# Mutating a minibinder against an Actinomycetes carrier domain-containing protein

Target sequence: MLTNTPTARIIEEEIRVLLADTLDDDPIGPDDRFGDLGLNSLMLARLVIALEDETGLDPFSGDTSIVDVHTVGDLVGAYERALASRDEQPEPTEDAS

Starting binder: SSPEDRAAFMRFAEPMGKLLAILDKKMKNGEEITLEDIDKIIDVLKEGAKDNPKNDVLRDWYLYVKKLRGKPGVENSKIIKLAIDTLKLMVFN

In silico complex, binder last:
Amino acid sequence: MLTNTPTARIIEEEIRVLLADTLDDDPIGPDDRFGDLGLNSLMLARLVIALEDETGLDPFSGDTSIVDVHTVGDLVGAYERALASRDEQPEPTEDAS
Amino acid sequence: SSPEDRAAFMRFAEPMGKLLAILDKKMKNGEEITLEDIDKIIDVLKEGAKDNPKNDVLRDWYLYVKKLRGKPGVENSKIIKLAIDTLKLMVFN
Repeated sequence: MLTNTPTARIIEEEIRVLLADTLDDDPIGPDDRFGDLGLNSLMLARLVIALEDETGLDPFSGDTSIVDVHTVGDLVGAYERALASRDEQPEPTEDAS
Repeated sequence: SSPEDRAAFMRFAEPMGKLLAILDKKMKNGEEITLEDIDKIIDVLKEGAKDNPKNDVLRDWYLYVKKLRGKPGVENSKIIKLAIDTLKLMVFN
């Protein structure tokens, strides 16, 4: 089972949209491989583009390579790490008030 | 797959891999992805699709990047950069 975070829910929803009529309502787990779900590389491009539009996060512009992302859990982890890195930058002027 | 099919795929994968490595470095250095860069991707995909006519994913990538190329403002766009990054999956997987 994927963790029940907002990021995991968004990713699961987008995968279900891309796979629509070919995917049952069974849970998507962190160990599910994209190929086993029926996602090819172009569908993964569409997924990542949609996720960047929805989250504003780009985990693959830095040290994380998309070629190392094999499972849904890998993808969730990449976005959660990108979110955590953004939150490590405190906003000194706004929080000082 | 046959030796002939593997050789045909490698004729695509080798030049694409070299091009993607150059473009990946440009993106990491903050350099712009130009229309010329996109046209190079399209040319490699076009030849790859011709050499690998049964490879539906390769043909669909060609058609997709060609469609993106026709959109105003595609150079250095977030969409083209994400497409380039995910295209690596065909070459390195």

Every structure and outcome here comes from computation rather than measurement.

## Trial 1: T86S

Is the predicted effect of T86S on affinity enhancing, neutral or detrimental?

Result: Neutral, so the starting binder remains the template, the best design so far.

Thr86, in binder helix 4, rests against the target's Ala45 and Val48. Serine lacks its methyl group and only grazes target Ser41, Ala45 and Ile66, while binder Trp61, Leu82 and Leu89 each lose some packing. The methyl appears dispensable.

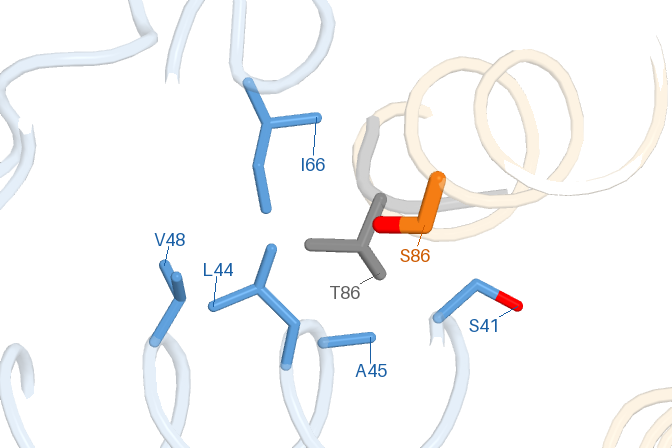
T86S beside target Ala45, Val48 and Ile66, with the old side chain gray, the new one orange and target residues blue. In every panel, a dashed line is a polar contact in that particular model; only those that persist from model to model count as bonds in the text.

## Trial 2: D85E/T86I/F92L

Is D85E/T86I/F92L likely to strengthen binding?

Result: No, it probably weakens it.

All three sit in helix 4. The larger Ile86 keeps target Ala45 but trades Val48 for Ser41 and Ile66. Asp85 brushes target Phe60 and Ile66, Glu85 only Ile66, and neither residue at 92 makes steady contact. Crowding at 86 is possible, but no mutation is isolated.

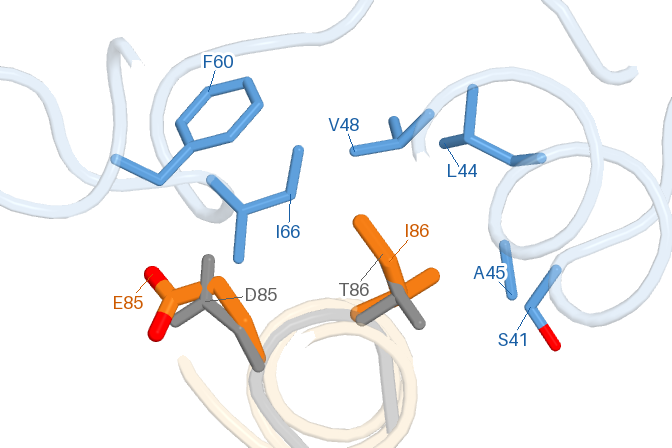
T86I and D85E near target Ser41, Ala45, Phe60 and Ile66.

## Trial 3: K78V/K88R/L89F

Does the K78V/K88R/L89F variant gain or lose predicted affinity?

Result: It loses a great deal, with no reliable bound structure.

In the template, helix 4's Leu89 nestles among target Leu44, Ile66 and Val67, while Lys78 and Lys88 lightly touch target Glu52 and Val67, respectively. A rigid ring may not fit leucine's space, though removing the positive charge near Glu52 could also matter.

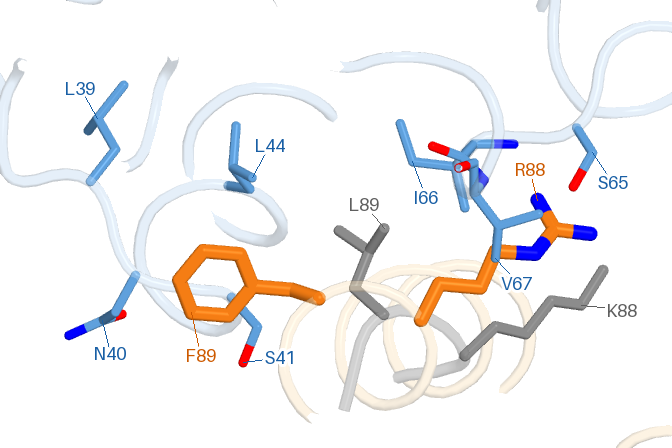
L89F and K88R overlaid on the template's pose, near target Leu44, Ile66 and Val67.

## Trial 4: K28R/Y64R/L89I

Would swapping the template for K28R/Y64R/L89I improve predicted binding?

Result: No, it is a large setback, and the complex cannot be modelled with confidence.

Arginine puts a charge where helix 3's Tyr64 lies against the target's nonpolar Leu42. Isoleucine moves the branch of Leu89 closer to the backbone. Either could spoil packing, whereas Lys28, in helix 1, only skims target Gly62.

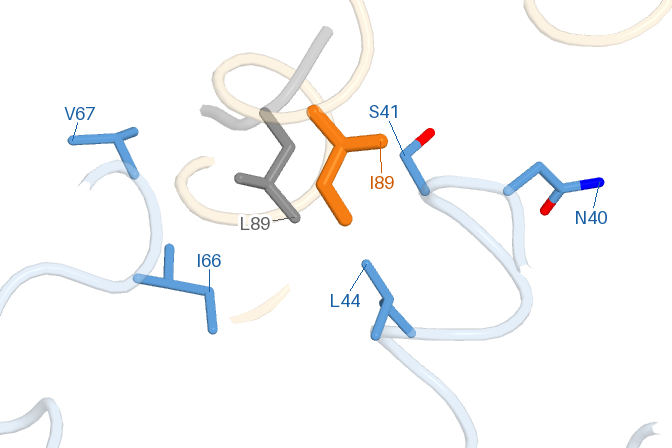
L89I superimposed on the template's pose, near target Leu44, Ile66 and Val67.

## Trial 5: D60V

How does D60V affect modelled affinity: is it enhancing, neutral or detrimental?

Result: Strongly detrimental; no dependable binding arrangement emerges.

The binder's Asp60, in helix 3, hardly reaches target Leu42, so contacts do not explain the loss. Valine removes a charge and is a poor helix former, which might disturb the helix that carries binder Trp61.

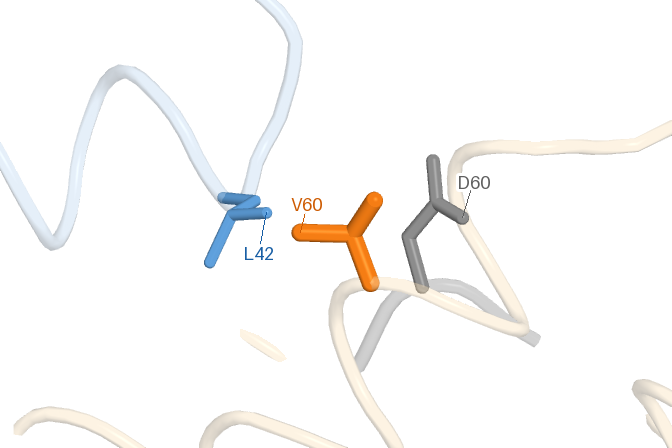
D60V beside target Leu42.

## Trial 6: V57L/W61I/T86F

Is V57L/W61I/T86F expected to tighten binding?

Result: No, it probably weakens it greatly, leaving the placement uncertain.

On helix 3, Val57 meets target Asn40, and Trp61 covers target Ser41, Leu42 and Ala45 while hydrogen-bonding to Ser41. Isoleucine offers neither that broad ring nor a side-chain hydrogen bond. Phe86 also adds bulk opposite target Ala45, so there are several plausible causes.

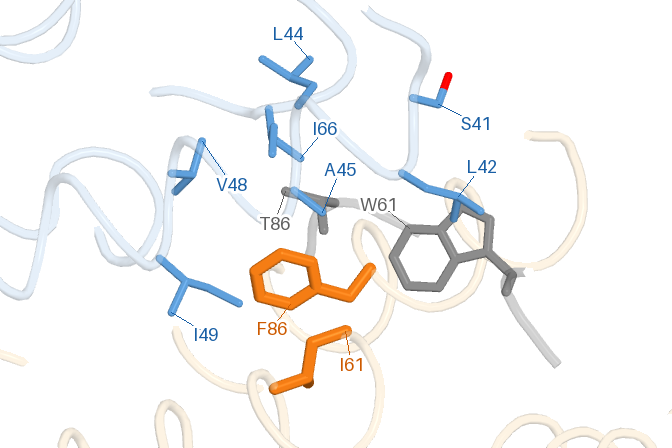
T86F and W61I near target Ser41, Leu42, Ala45 and Val48.

## Trial 7: D85E

Is the D85E variant predicted to gain or lose affinity?

Result: It gains substantially and becomes the template.

Asp85 makes only glancing contact with target Phe60 and Ile66. Glutamate, one methylene longer, packs against both and hydrogen-bonds to the backbone of Ile66. The charge is unchanged, so reach is the likely advantage. Trial 2 includes this mutation without these contacts, suggesting that its companions there mask the benefit.

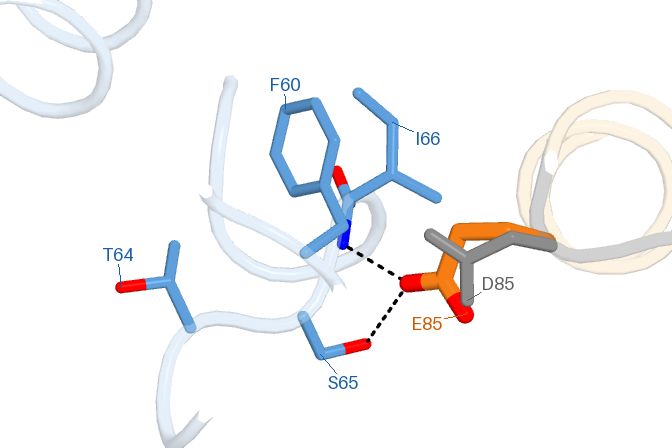
D85E near target Phe60, Ser65 and Ile66.

## Trial 8: K88M

Would replacing the template with K88M be a predicted improvement?

Result: No, a major setback.

In the new template, Lys88 leans on target Val67; methionine scarcely touches it. Binder Thr86 picks up target Ile66, but binder Trp61, Lys78 and Ile79 lose their packing against Ala45, Glu52 and Ile49, respectively. These distant changes suggest that the whole binder shifts. A more hydrophobic residue need not pack better.

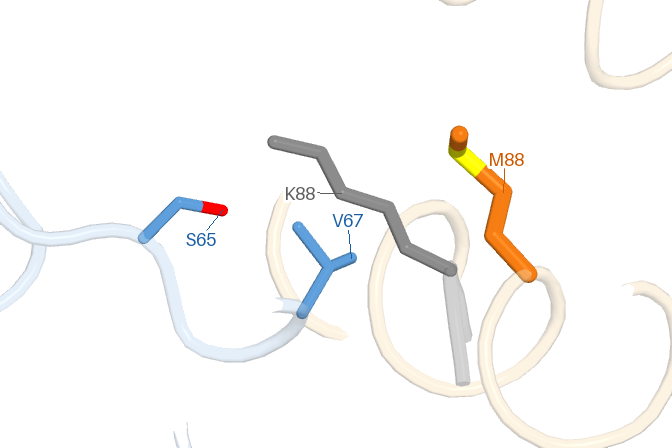
K88M beside target Ser65 and Val67.

## Trial 9: L89S

Is L89S computed to be enhancing, neutral or detrimental for affinity?

Result: Severely detrimental.

Leu89 spans target Leu44, Ile66 and Val67, whereas small, polar serine retains only Ile66. Binder Thr86 gains Leu44, but Leu82 loses target Val48 and Glu85 loses its backbone hydrogen bond. Leucine seems both to fill this nonpolar patch and to hold helix 4 in position.

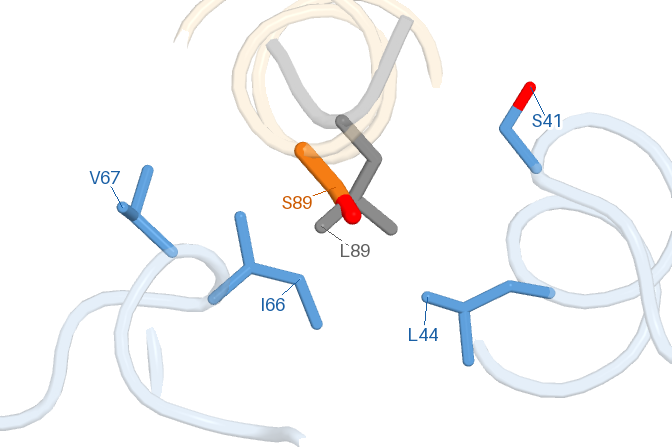
L89S among target Leu44, Ile66 and Val67.

## Trial 10: K78E

Is stronger binding likely with K78E?

Result: No, much weaker binding is predicted, with no trustworthy model of the complex.

The template's Lys78 lies against target Glu52 and forms a salt bridge with it. Glutamate reverses the charge, presumably turning attraction into repulsion on an already acidic target.

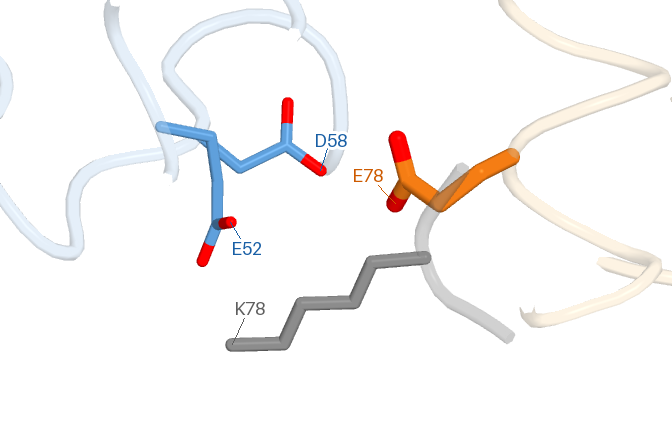
K78E placed on the template's pose, near target Glu52 and Asp58.

## Trial 11: K28R/L89Y/F92R

Does modelled affinity rise or fall with K28R/L89Y/F92R?

Result: It falls sharply, and the binder has no clear placement.

Lys28 has no steady target contact, and Phe92 only brushes target Val67. The leading suspect is Tyr89, which brings a large ring and a hydroxyl to leucine's nonpolar site, although the two new arginines may contribute.

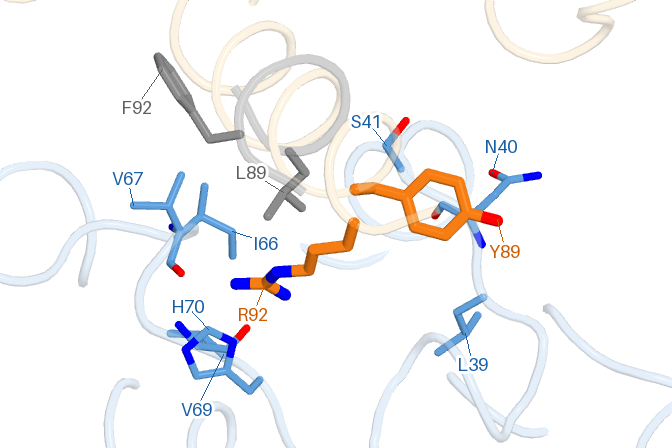
L89Y and F92R overlaid on the template's pose, near target Ser41, Ile66 and Val67.

## Trial 12: W61K/T86I/L89I

Would the W61K/T86I/L89I variant be expected to improve on the template?

Result: No, it falls far behind, without a credible bound structure.

Flexible, charged lysine replaces the tryptophan ring that covers target Ser41, Leu42 and Ala45. Ile86 adds bulk facing Ala45, and Ile89 reshapes the side chain meeting target Leu44, Ile66 and Val67. With three central positions altered, their separate costs are unknown.

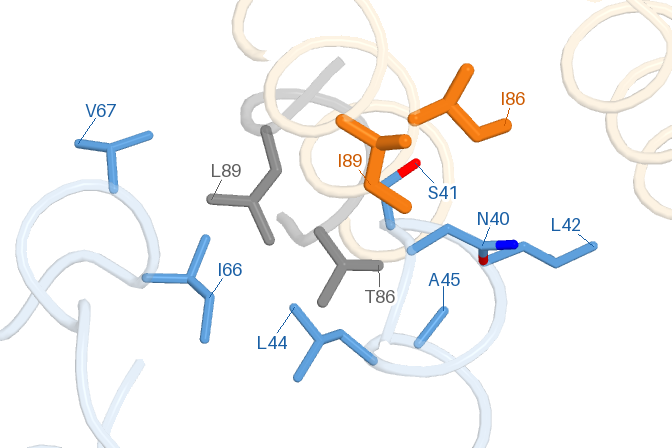
L89I and T86I superimposed on the template's pose, near target Leu44, Ala45, Ile66 and Val67.

## Trial 13: D60M/Y64T/T86L

Does D60M/Y64T/T86L count as enhancing, neutral or detrimental for predicted affinity?

Result: Highly detrimental; the prediction settles on no reliable arrangement.

Threonine may be too short to replace Tyr64 against target Leu42, and leucine may be too large opposite target Ala45. The binder also loses Asp60, as in trial 5. Any of these could contribute.

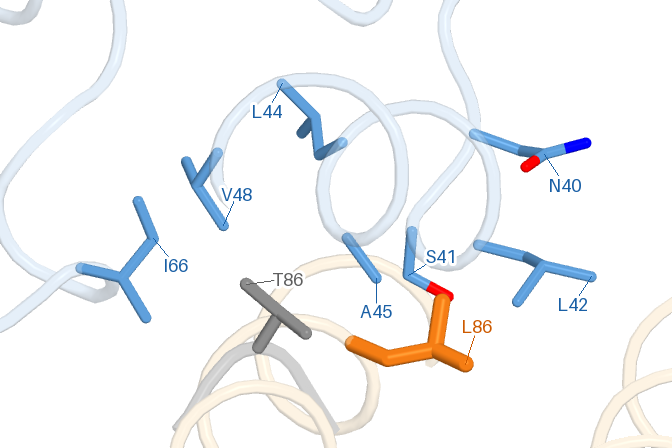
T86L placed on the template's pose, near target Leu44, Ala45 and Val48.

## Trial 14: I79V/K88V/L89F

Is I79V/K88V/L89F likely to make binding stronger?

Result: No, probably far weaker, and the bound geometry is uncertain.

Valine shortens two helix 4 side chains: Ile79, which contacts target Ile49, and Lys88, which contacts target Val67. Phenylalanine again replaces Leu89. Both variants containing Phe89 fare badly, which fits a shape mismatch, but neither tests it alone.

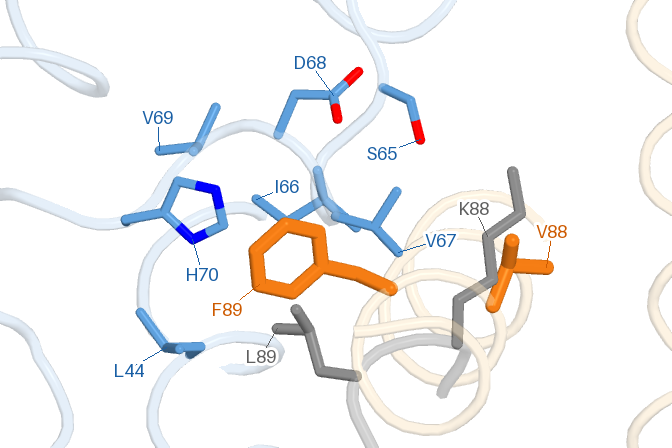
L89F and K88V overlaid on the template's pose, near target Leu44, Ile66 and Val67.

## Trial 15: Y64F/T86S/M90L

Does the Y64F/T86S/M90L variant gain or lose computed affinity?

Result: It gains affinity and becomes the template.

Tyr64 contacts target Leu42; without the hydroxyl, Phe64 also reaches Arg46 and Ile49. Ser86 keeps threonine's contact with target Ala45, and Leu90 in helix 4, like the methionine before it, just grazes target Ser41. The wider packing at 64 is an appealing explanation, especially as T86S is neutral in trial 1, but the gain belongs to the trio.

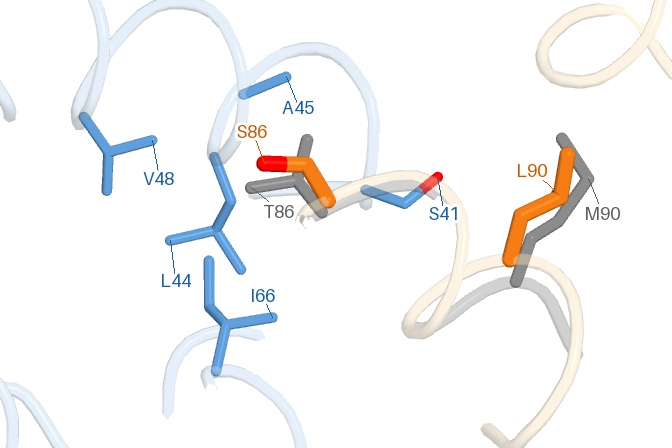
T86S and M90L near target Ser41, Leu44 and Ala45.

## Trial 16: K67L/E85D/L90M

Would moving from the template to K67L/E85D/L90M improve predicted binding?

Result: No, it is a large step back.

Glu85's packing on target Phe60 and Ile66 and its backbone hydrogen bond give way to faint Asp85 contacts with Ser65, Ile66 and Val67. Binder Trp61, Phe64 and Lys78 also lose some packing. Binder position 67, in helix 3, makes no steady contact either way, and 90 still skims target Ser41. Given trial 7, shortening residue 85 is the likeliest cause.

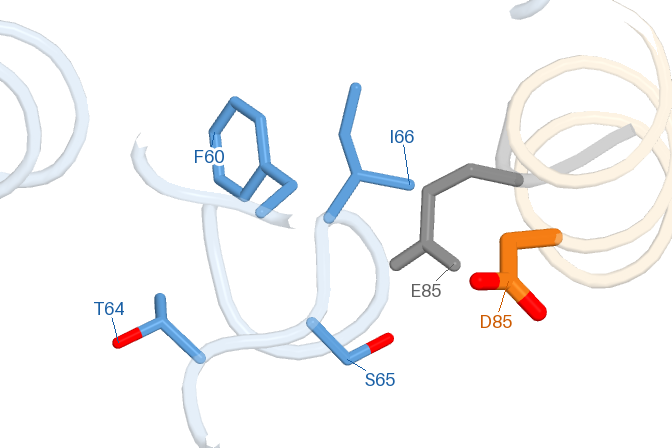
E85D near target Phe60, Ser65 and Ile66.

## Trial 17: A83S/E85Y/S86T

Is the expected effect of A83S/E85Y/S86T on affinity enhancing, neutral or detrimental?

Result: Markedly detrimental.

Tyr85 lies against target Phe60 and Ser61 but gives up glutamate's packing and hydrogen bond with Ile66. Thr86 adds target Val48 to Ala45, Ser83 in helix 4 brushes target Ile49 where alanine has no steady contact, and binder Leu89 loses target Ser41. Losing the Ile66 interactions plausibly outweighs the additions, though it is not isolated.

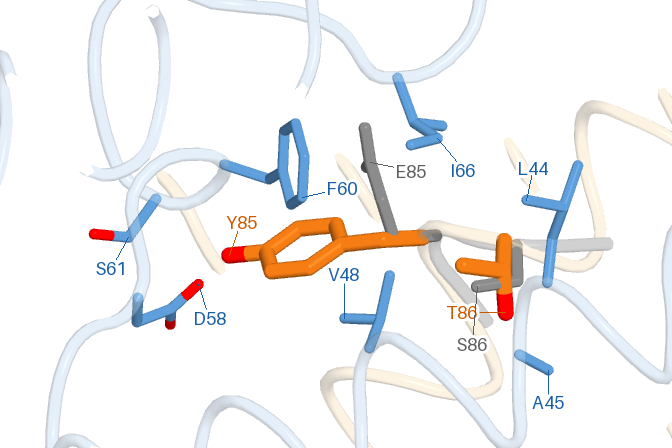
E85Y and S86T near target Ala45, Val48, Phe60, Ser61 and Ile66.

## Trial 18: S86L

Is S86L predicted to strengthen binding?

Result: No, it probably weakens it considerably.

Ser86 packs only against target Ala45, while leucine also reaches Val48, Ile49 and Ile66. However, binder Ile79 loses Ile49 and binder Leu89 loses target Val67. A bulky residue midway along helix 4 may act as a wedge, gaining local contacts while displacing those on either side.

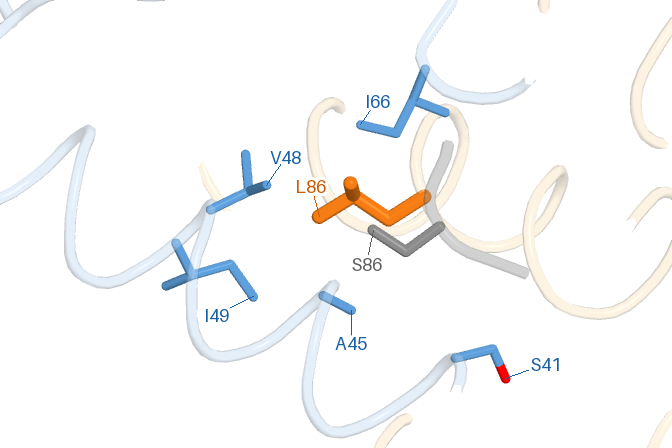
S86L among target Ala45, Val48, Ile49 and Ile66.

## Trial 19: L90Q

Does L90Q raise or lower predicted affinity?

Result: It lowers it steeply, and no convincing complex is obtained.

Leu90 has only marginal contact with target Ser41, too little to explain this. Since both methionine and leucine allow a bound model, a nonpolar side chain here may support the binder's own packing in a way that glutamine cannot.

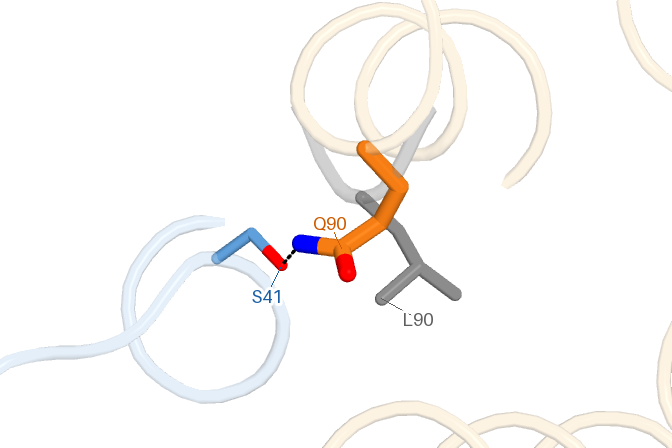
L90Q beside target Ser41.

## The final design

The best design is the trial 15 template, carrying Y64F/D85E/T86S/M90L. Its interface is modelled with confidence, and it is predicted to bind far better than the starting binder.

Final sequence: SSPEDRAAFMRFAEPMGKLLAILDKKMKNGEEITLEDIDKIIDVLKEGAKDNPKNDVLRDWYLFVKKLRGKPGVENSKIIKLAIESLKLLVFN

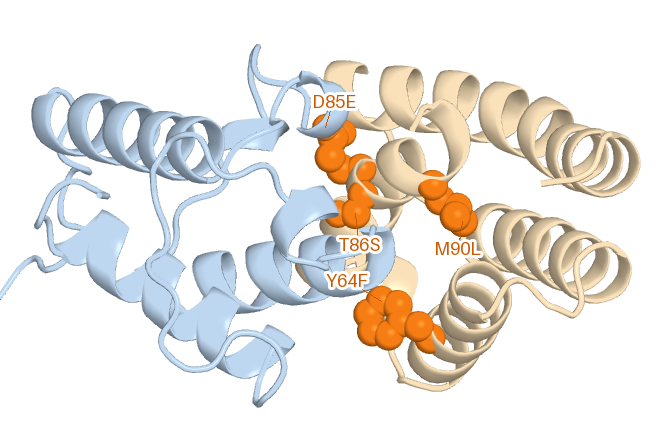
The final complex, with the target pale blue, the binder pale orange and side chains that differ from the start as orange spheres.

## What this target wants from a binder

The predictions favor two binder helices laid against the target's largely nonpolar surface, with polar links at the edges.

On helix 4, the clearest preferences are glutamate at 85, long enough to reach the backbone of target Ile66; leucine at 89, against target Leu44, Ile66 and Val67; and a small serine or threonine at 86, facing target Ala45. Lysine is favored at 78, pairing with target Glu52, and at 88, resting on target Val67. Binder Ile79 and Leu82 supply nonpolar packing around target Ile49, and Phe92 adds contact with Val67.

On helix 3, the models favor Trp61 over target Ser41, Leu42 and Ala45, and an aromatic ring at 64, with phenylalanine in the best design. Val57 meets target Asn40. These three positions are changed only in combinations, so their requirements are less certain.

The predictions argue against bulk at 86, a shorter side chain at 85, a negative charge at 78, methionine at 88 and serine at 89; every other replacement of Leu89 also occurs in a much poorer variant. They likewise favor keeping binder Asp60 and a nonpolar residue at 90, even though both lie at the fringe of the interface.